# Shaping a helical minibinder against ApaG

The starting design was an 81-residue minibinder with three helices, two of which lay against the target, the Co2+/Mg2+ efflux protein ApaG from Bacteroidota. Every structure and effect described here came from computational prediction of the interface, not from measurement.

Target sequence: MPMTSDLSSKVTEGIRVNVRCTYVHDESSPRHHYFLFAYKISIINESPFPVQLLRRCWHITDGYGQKREVKGKGVIGKQPHIPPGQSHEYVSGVDFTGPIGRMQGHYIMKRTTDNSLLKVEIPPFVLCYPFLNN

Starting design: VRRVLRLIRKAARVVKIVAELEKRAEDDGELSEEEKRSGNEAFAELAREVKEEERKNPKVSSLARPFFLLVRGARRRLLPP

In silico complex, binder last:
């Protein structure tokens, strides 16, 4: 089954963050209130300066309005350096107890030439169960 | 009977993996990236297998529900967003 998703994109100080998401049918069970989604993030350094991803912060809202915040070091166990013109991609996941959710947040990055910090925005995106069969 | 026993064994594996993760976190506070990835794939495979057993025999749904609650908790701890 081909993966399809809308692209969400946002640029902060020359750092582009692209997000695509999809529902993970094989590992989800709607009847048991387990809705799993995968999202692929591409971080493209369109600035002239090298950066390093240090931390992530997510604000996650489910369809019932319940909110959670996830903060952590790096992404998937890495704090990648991203030179000018280069990119970093990773895939991660999120689950909800209902068929719809929303994520947004930011990365804290370091411009390694002068050790300044950047708050790089992640575009808000909606995660929606694609099939309602009742 | 055979399908029910397989599901019970899968649920037992999930409980054991969760207990081991909790003990490692209390003692050392660290899992390697390889351990995290391997554990997540084990839960993914178990989820797929439980769904298939439920599809073949819907009467086991009462066993499948607590399994997905445990998998959710474990995967959130193993690979948070």
């Amino acid at each position: 089954m081909p993966m399809t998703s809308d692209l969400s994109s946002k640029v902060t100080e020359g750092i582009r963050v692209n997000v695509r998401c999809t529902y993970v049918h094989d590992e989800s069970s709607p009847r048991h209130h387990y809705f799993l989604f995968a999202y692929k993030i591409s971080i493209i350094n369109e600035s002239p300066f090298p950066v390093q991803l240090l931390r992530r912060c997510w604000h996650i809202t489910d369809g019932y309005g319940q909110k959670r915040e996830v903060k952590g070091k790096g992404v998937i166990g890495k704090q990648p350096h991203i030179p000018p013109g280069q990119s970093h991609e990773y895939v991660s996941g999120v689950d909800f107890t209902g068929p719809i959710g929303r994520m947004q947040g930011h990365y804290i990055m370091k411009r390694t030439t002068d050790n300044s910090l950047l708050k790089v925005e992640i575009p808000p995106f909606v995660l929606c169960y694609p099939f309602l069969n009742n | 009977v055979r399908r029910v026993l397989r599901l019970i064994r899968k649920a037992a594996r999930v409980v054991k993996i969760v207990a081991e993760l909790e003990k490692r976190a209390e003692d050392d506070g660290e899992l390697s990236e390889e351990e995290k990835r391997s554990g997540n794939e084990a839960f993914a495979e178990l989820a797929r297998e439980v769904k298939e057993e439920e599809r073949k025999n819907p009467k086991v749904s009462s066993l499948a529900r607590p399994f997905f609650l445990l998998v959710r908790g474990a995967r959130r701890r193993l690979l948070p967003p």

On the binder's helix 2, Ala44 and Arg48 met the target's acidic Asp26 and Glu27, while Lys51 and Glu54 reached the stretch from target His25 to His32. On helix 3, Ala64, Arg65 and Phe68 gathered around target His32, and Arg72, Arg75 and Arg76 faced target Tyr34, Glu27 and Asp95. The binder's last residue, Pro81, rested on the target's strands at Ile60, Val70 and Val94.

Each design was made by substituting residues in the current lead, the best binder sequence up to that point, and was compared with it.

## Helix 2 and the C-terminal tail

K51F/P81A underperformed the starting design in silico by a wide margin. Binder Lys51 had hydrogen-bonded to the backbone of target His25 and Ser28, which a phenylalanine side chain cannot do, and alanine offered less surface than Pro81 to the target's nonpolar strand residues. The complex no longer had a reliable placement, and either loss could have been responsible.

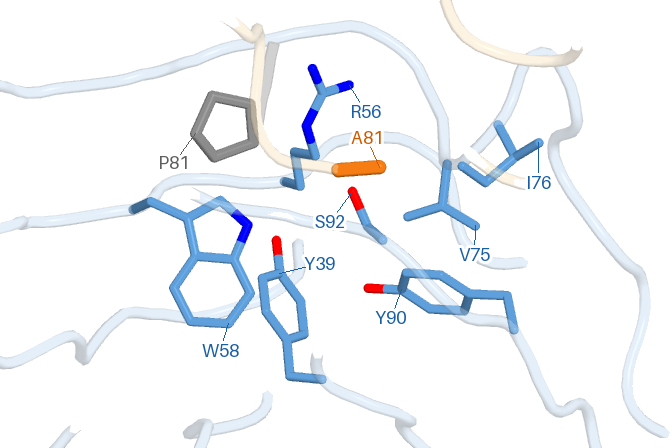
P81A is shown near target Arg56 and Trp58, with the old side chain gray, the new one orange and the target's residues blue. Here and below, any dashes link polar atoms that lie close in one sampled model; only those that persist from model to model count as bonds in the text.

R48H/K51Q/R65L was also expected to be a much weaker binder, with no dependable model of the complex. In the binder, Arg48 had formed a salt bridge with target Glu27, Lys51 had bonded to the target backbone, and Arg65 had leaned on target His32. All three gave way to shorter, largely uncharged residues, which probably cost both reach and electrostatic attraction.

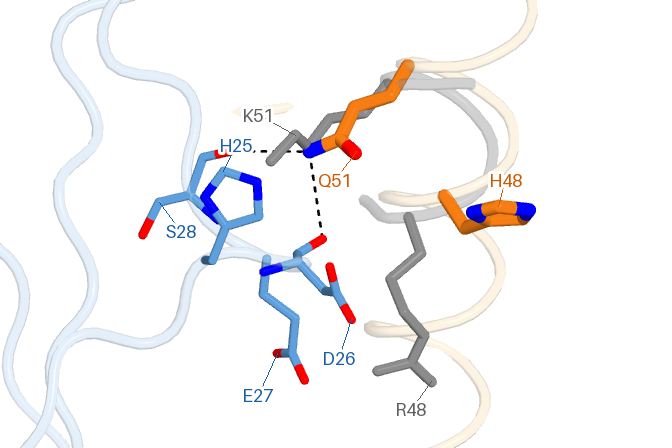
K51Q and R48H are shown with target His25, Asp26, Glu27 and Ser28.

R48W, on its own, greatly underperformed in silico. Binder Arg48 had lain against target Asp26 while pairing with Glu27, and with tryptophan there the binding mode became uncertain. This isolated substitution suggested that the acidic patch needed a flexible, positive partner and that aromatic bulk could not stand in for one.

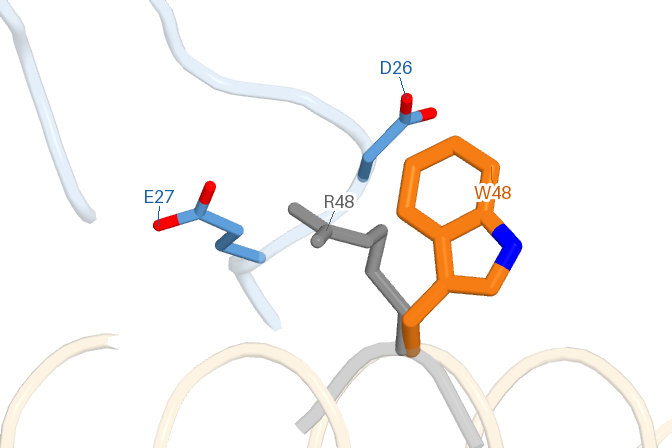
R48W, overlaid on the earlier design's pose, is shown beside target Asp26 and Glu27.

For R65Q/F68L/R76Y, the prediction was far weaker binding. Binder Phe68 had nestled among target Ser29, His32 and Tyr34, and leucine lacked its flat ring. Tyrosine could not keep binder Arg76's salt bridge to target Asp95, although it removed a like-charge pairing with target Arg68. Binder Arg65's contact with target His32 was disturbed too, and no convincing complex emerged to separate these effects.

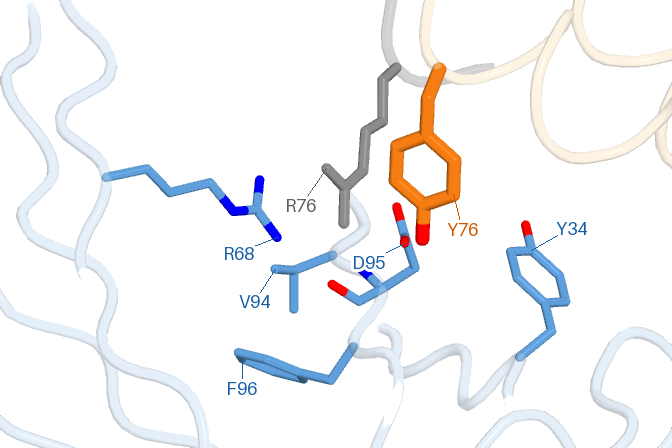
R76Y is superimposed on the earlier design's pose near target Arg68, Val94 and Asp95.

A44N/P81F fell far short of the current lead in silico. The binder's small Ala44 had fitted against target Glu27, and asparagine was both larger and less suited to a helix. Phenylalanine may have crowded the site that held Pro81, though the model was too uncertain to show this.

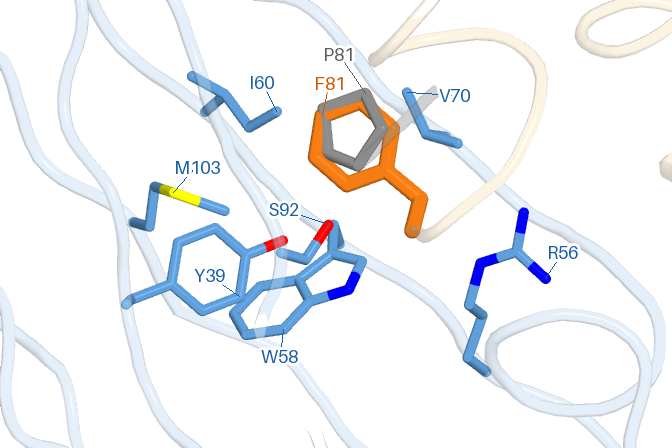
P81F is shown among target Arg56, Trp58, Ile60 and Val70.

E54T/P81I was expected to bind much more weakly, and it too lacked a trustworthy pose. Binder Glu54 had made a salt bridge with target Arg31 and a hydrogen bond to target His32, whereas threonine was short and neutral. Isoleucine kept the tail nonpolar but gave up proline's rigid ring.

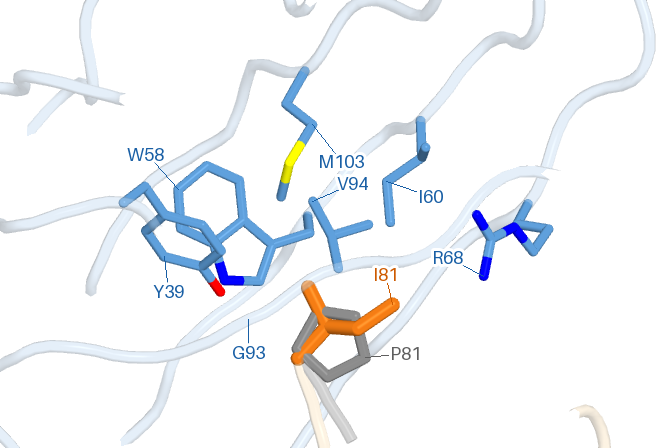
P81I is shown with target Trp58, Ile60 and Val94.

A44S/L46I/P81A underperformed heavily in silico, without settling reliably on the target. Serine added a hydroxyl where binder Ala44 had touched target Glu27, and the tail again lost its proline. Binder Leu46 had made no lasting contact, but a β-branched isoleucine might have strained helix 2. Since Pro81 was never replaced alone, its share in these losses stayed uncertain.

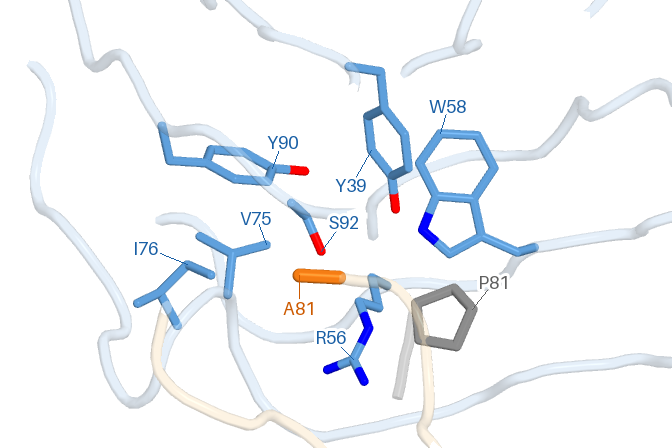
P81A is shown near target Tyr39, Arg56 and Trp58.

## Helix 3 and the target's His32 and Tyr34

R72A/R75W/R76Q was expected to be a far weaker binder. On the binder, Arg72 had rested on target Tyr34 and Asp95, while Arg75 and Arg76 had formed salt bridges with target Glu27 and Asp95, respectively. Stripping so much positive charge from a face opposite acidic residues plausibly explained why no well-defined complex remained.

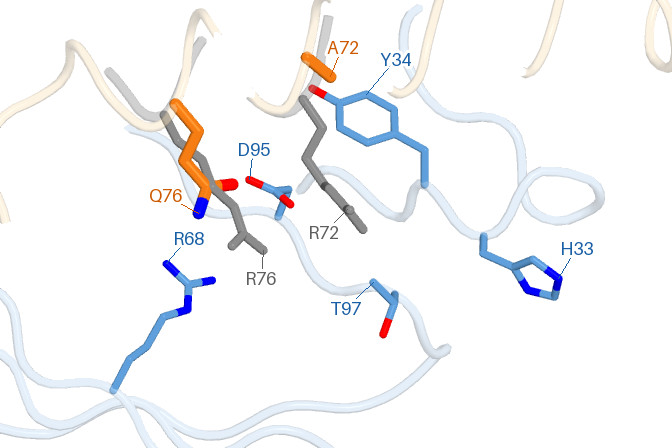
R76Q and R72A, laid onto the earlier design's pose, are shown with target Tyr34, Arg68 and Asp95.

V1L/D28G/R65H outperformed the starting design in silico and became the current lead. Binder Arg65 had only packed against target His32, whereas His65 both packed and hydrogen-bonded, as an imidazole ring is well equipped to do. That bond was the most visible explanation, but the loop substitutions at binder positions 1 and 28, which had no lasting target contact before or after, may have contributed.

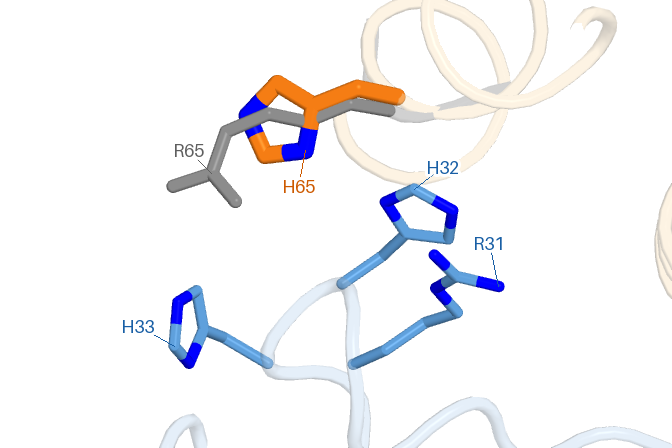
R65H is shown beside target Arg31, His32 and His33.

F68Y/R72F underperformed the new lead sharply in silico, leaving its placement in doubt. Tyrosine added a hydroxyl where binder Phe68 had fitted among target Ser29, His32 and Tyr34, perhaps without room or a partner for it. Phenylalanine could not reproduce the hydrogen bond that binder Arg72 made in this lead to the backbone of target His33.

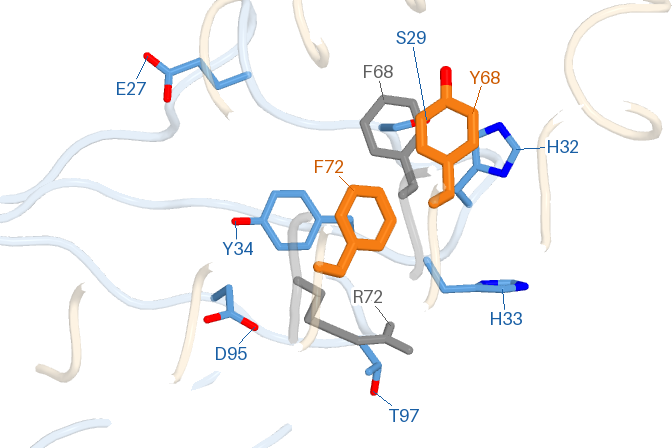
F68Y and R72F are shown with target Ser29, His32, His33, Tyr34 and Asp95.

With V50A/V71L, much weaker binding was expected, and no reliable pose was found. Binder Val71 had touched target Tyr34, and leucine kept that position nonpolar. Binder Val50 had no persistent target contact, so shrinking it may have loosened the binder's own packing. The contacts alone did not explain the result.

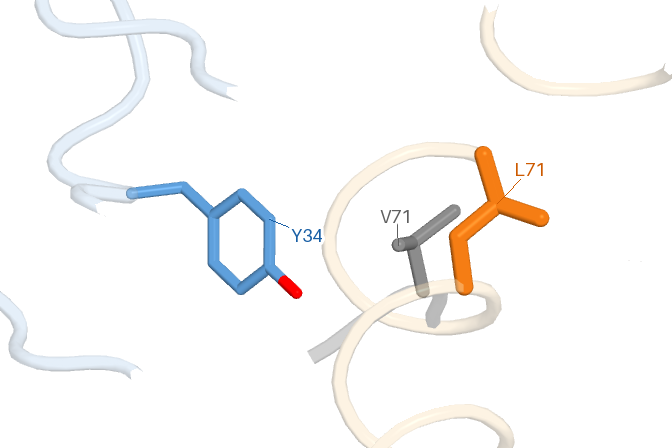
V71L is shown next to target Tyr34.

F68M/R75V/P81V greatly underperformed in silico. It removed the binder's aromatic ring from target His32 and Tyr34, its Arg75 salt bridge from target Glu27, and its proline from the target's strands. Methionine and valine preserved nonpolar character at positions 68 and 81 but not shape, and the combination produced no credible complex.

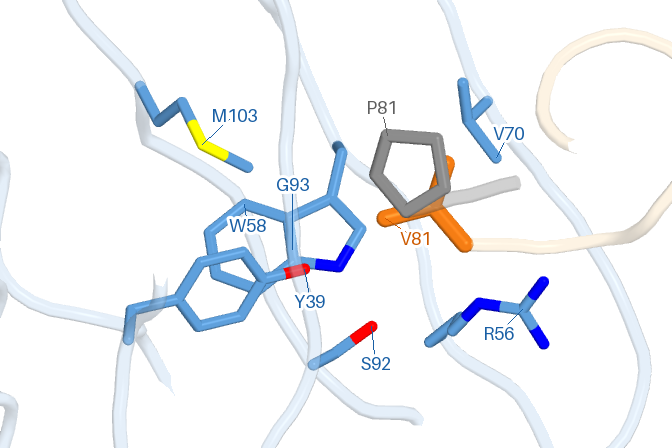
P81V is shown near target Arg56, Trp58 and Val70.

R48H/F68L/P80Y was likewise expected to be a much weaker binder, with an unresolved binding mode. Binder Pro80 had only grazed target Arg56, Val70 and Ser92. The likelier costs were the loss of Arg48's charge beside target Glu27 and of Phe68's ring beside target Tyr34, both seen in earlier weak designs.

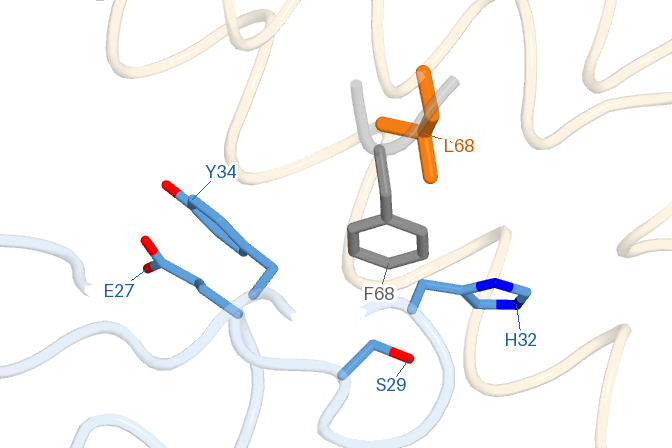
F68L, placed on the earlier design's pose, is shown with target Ser29, His32 and Tyr34.

A19I/H65S trailed the current lead by a wide margin in silico. Here the contacts could still be read: binder Ser65 hardly reached target His32, losing the hydrogen bond and close packing of His65. This supported a role for the histidine, although Ile19 on the binder's helix 1, away from the target, could also have affected the fold.

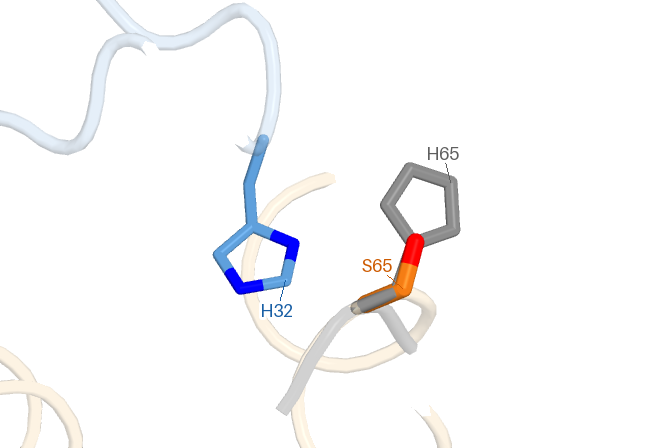
H65S is shown beside target His32.

## The flanks of helices 2 and 3

N40K/P66R outperformed the current lead in silico and replaced it. Neither binder position held a steady contact before or after. Elsewhere, binder Arg75 gave up its salt bridge with target Glu27 and settled against target Leu36, so that bridge appeared dispensable. The gain was probably indirect: removing a proline may have regularized helix 3, and lysine favors a helix more than asparagine does.

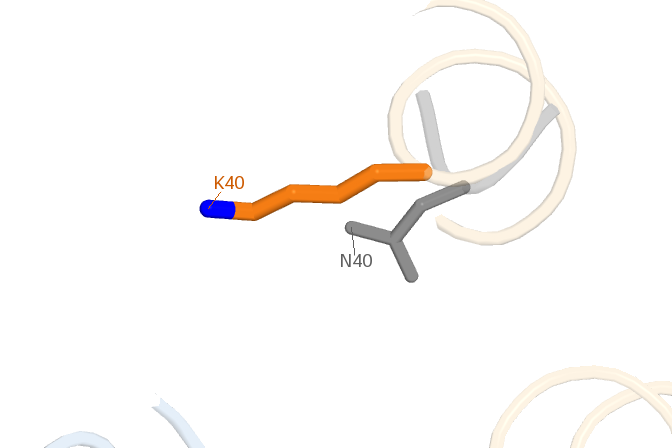
N40K is shown with no target residue close enough to be drawn.

A64L/R75K was expected to bind far more weakly and yielded no dependable complex. Binder Ala64 had sat directly against target His32, where leucine may have been too large. Lysine retained binder Arg75's charge but lacked its broad guanidinium group, possibly altering the packing against target Leu36.

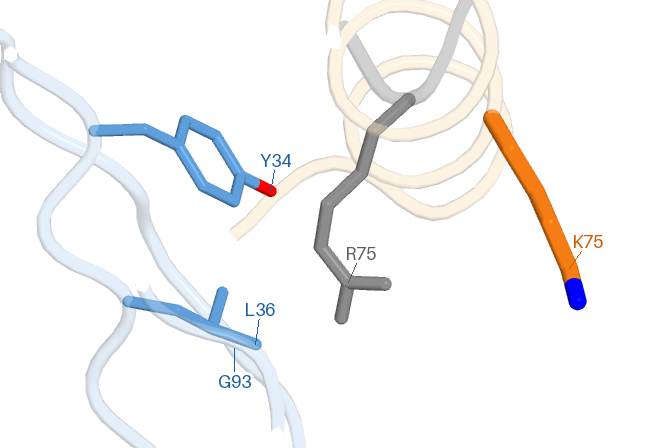
R75K is shown with target Tyr34, Leu36 and Gly93.

K36R, a single substitution on helix 2, outperformed the current lead in silico and was carried forward. Binder Lys36 had made no stable contact, but Arg36 packed against target Ile76, and binder Glu33 joined it there. Because the charge was unchanged, the benefit likely came from arginine's longer reach and larger packing surface.

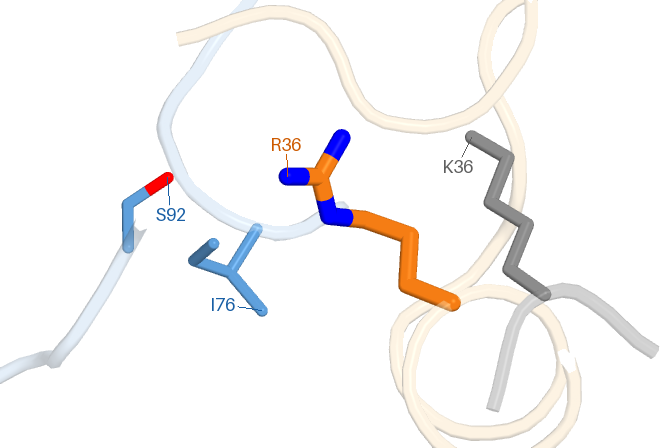
K36R is shown near target Ile76 and Ser92.

R3E/R37A/V71L was expected to be a stronger binder and became the next lead. Binder Leu71 packed on target Tyr34 as valine had, while positions 3 and 37 stayed out of steady contact, so the contacts gave no clear cause. Leucine was evidently tolerated here, which suggested that the earlier V50A/V71L loss came from V50A or from the different surrounding sequence.

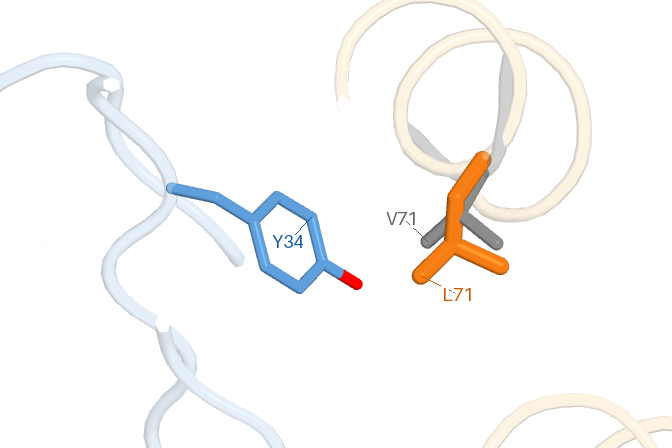
V71L is shown beside target Tyr34.

R72Y/P80A underperformed the current lead in silico. Binder Tyr72 kept arginine's contacts with target Tyr34, Asp95 and Thr97 and added Phe96, while Ala80 only brushed the target, much as proline had. However, binder Arg76 lost its packing and salt bridge with target Asp95, and binder Arg75 took over both. The extra aromatic contact apparently did not make up for the lost charge, this rearrangement or a more flexible tail.

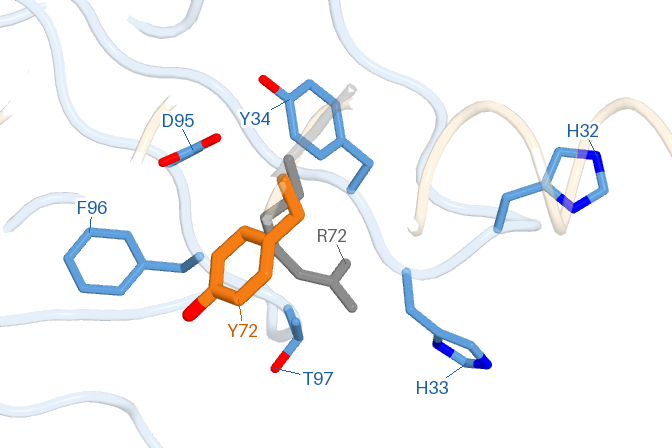
R72Y is shown with target Tyr34, Asp95, Phe96 and Thr97.

## What ApaG wants from a binder

The best design overall carried V1L/R3E/D28G/K36R/R37A/N40K/R65H/P66R/V71L. It far outperformed the starting design in silico, and its interface was predicted with confidence.

Final design: LREVLRLIRKAARVVKIVAELEKRAEDGGELSEEERASGKEAFAELAREVKEEERKNPKVSSLAHRFFLLLRGARRRLLPP

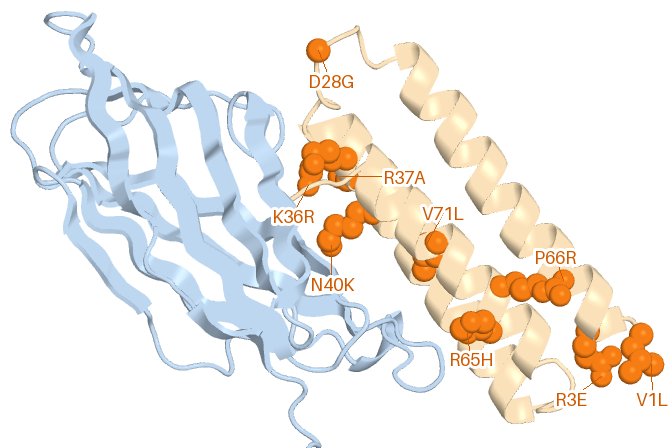
The whole final complex is shown with the target pale blue, the binder pale orange and the side chains that differ from the start as orange spheres.

The predictions favored long, positive side chains opposite the target's acidic residues: binder Arg48 at target Asp26 and Glu27, and binder Arg72 and Arg76 around target Asp95. They also favored binder Arg36 against target Ile76. Positions 36 and 48 had the clearest evidence, as each was changed alone.

Around target His32 and Tyr34, the preferred binder had a small Ala64, a hydrogen-bonding His65, an aromatic Phe68 and an aliphatic residue at 71. It also kept Ala44 against target Glu27, Lys51 bonded to the target backbone, Glu54 paired with target Arg31, Arg75 on target Leu36 and Pro81 on the target's nonpolar strand residues. In the final model, binder Glu30 and Glu33 added salt bridges to target Arg56 and Lys78.

The predictions argued against trading the charged contacts for aromatic or short neutral side chains, enlarging the closely fitted alanines, or replacing Phe68 or Pro81, although most of these warnings came from combined substitutions. The gains came with the existing interface largely preserved, through refined contacts and changes at its edges or beyond.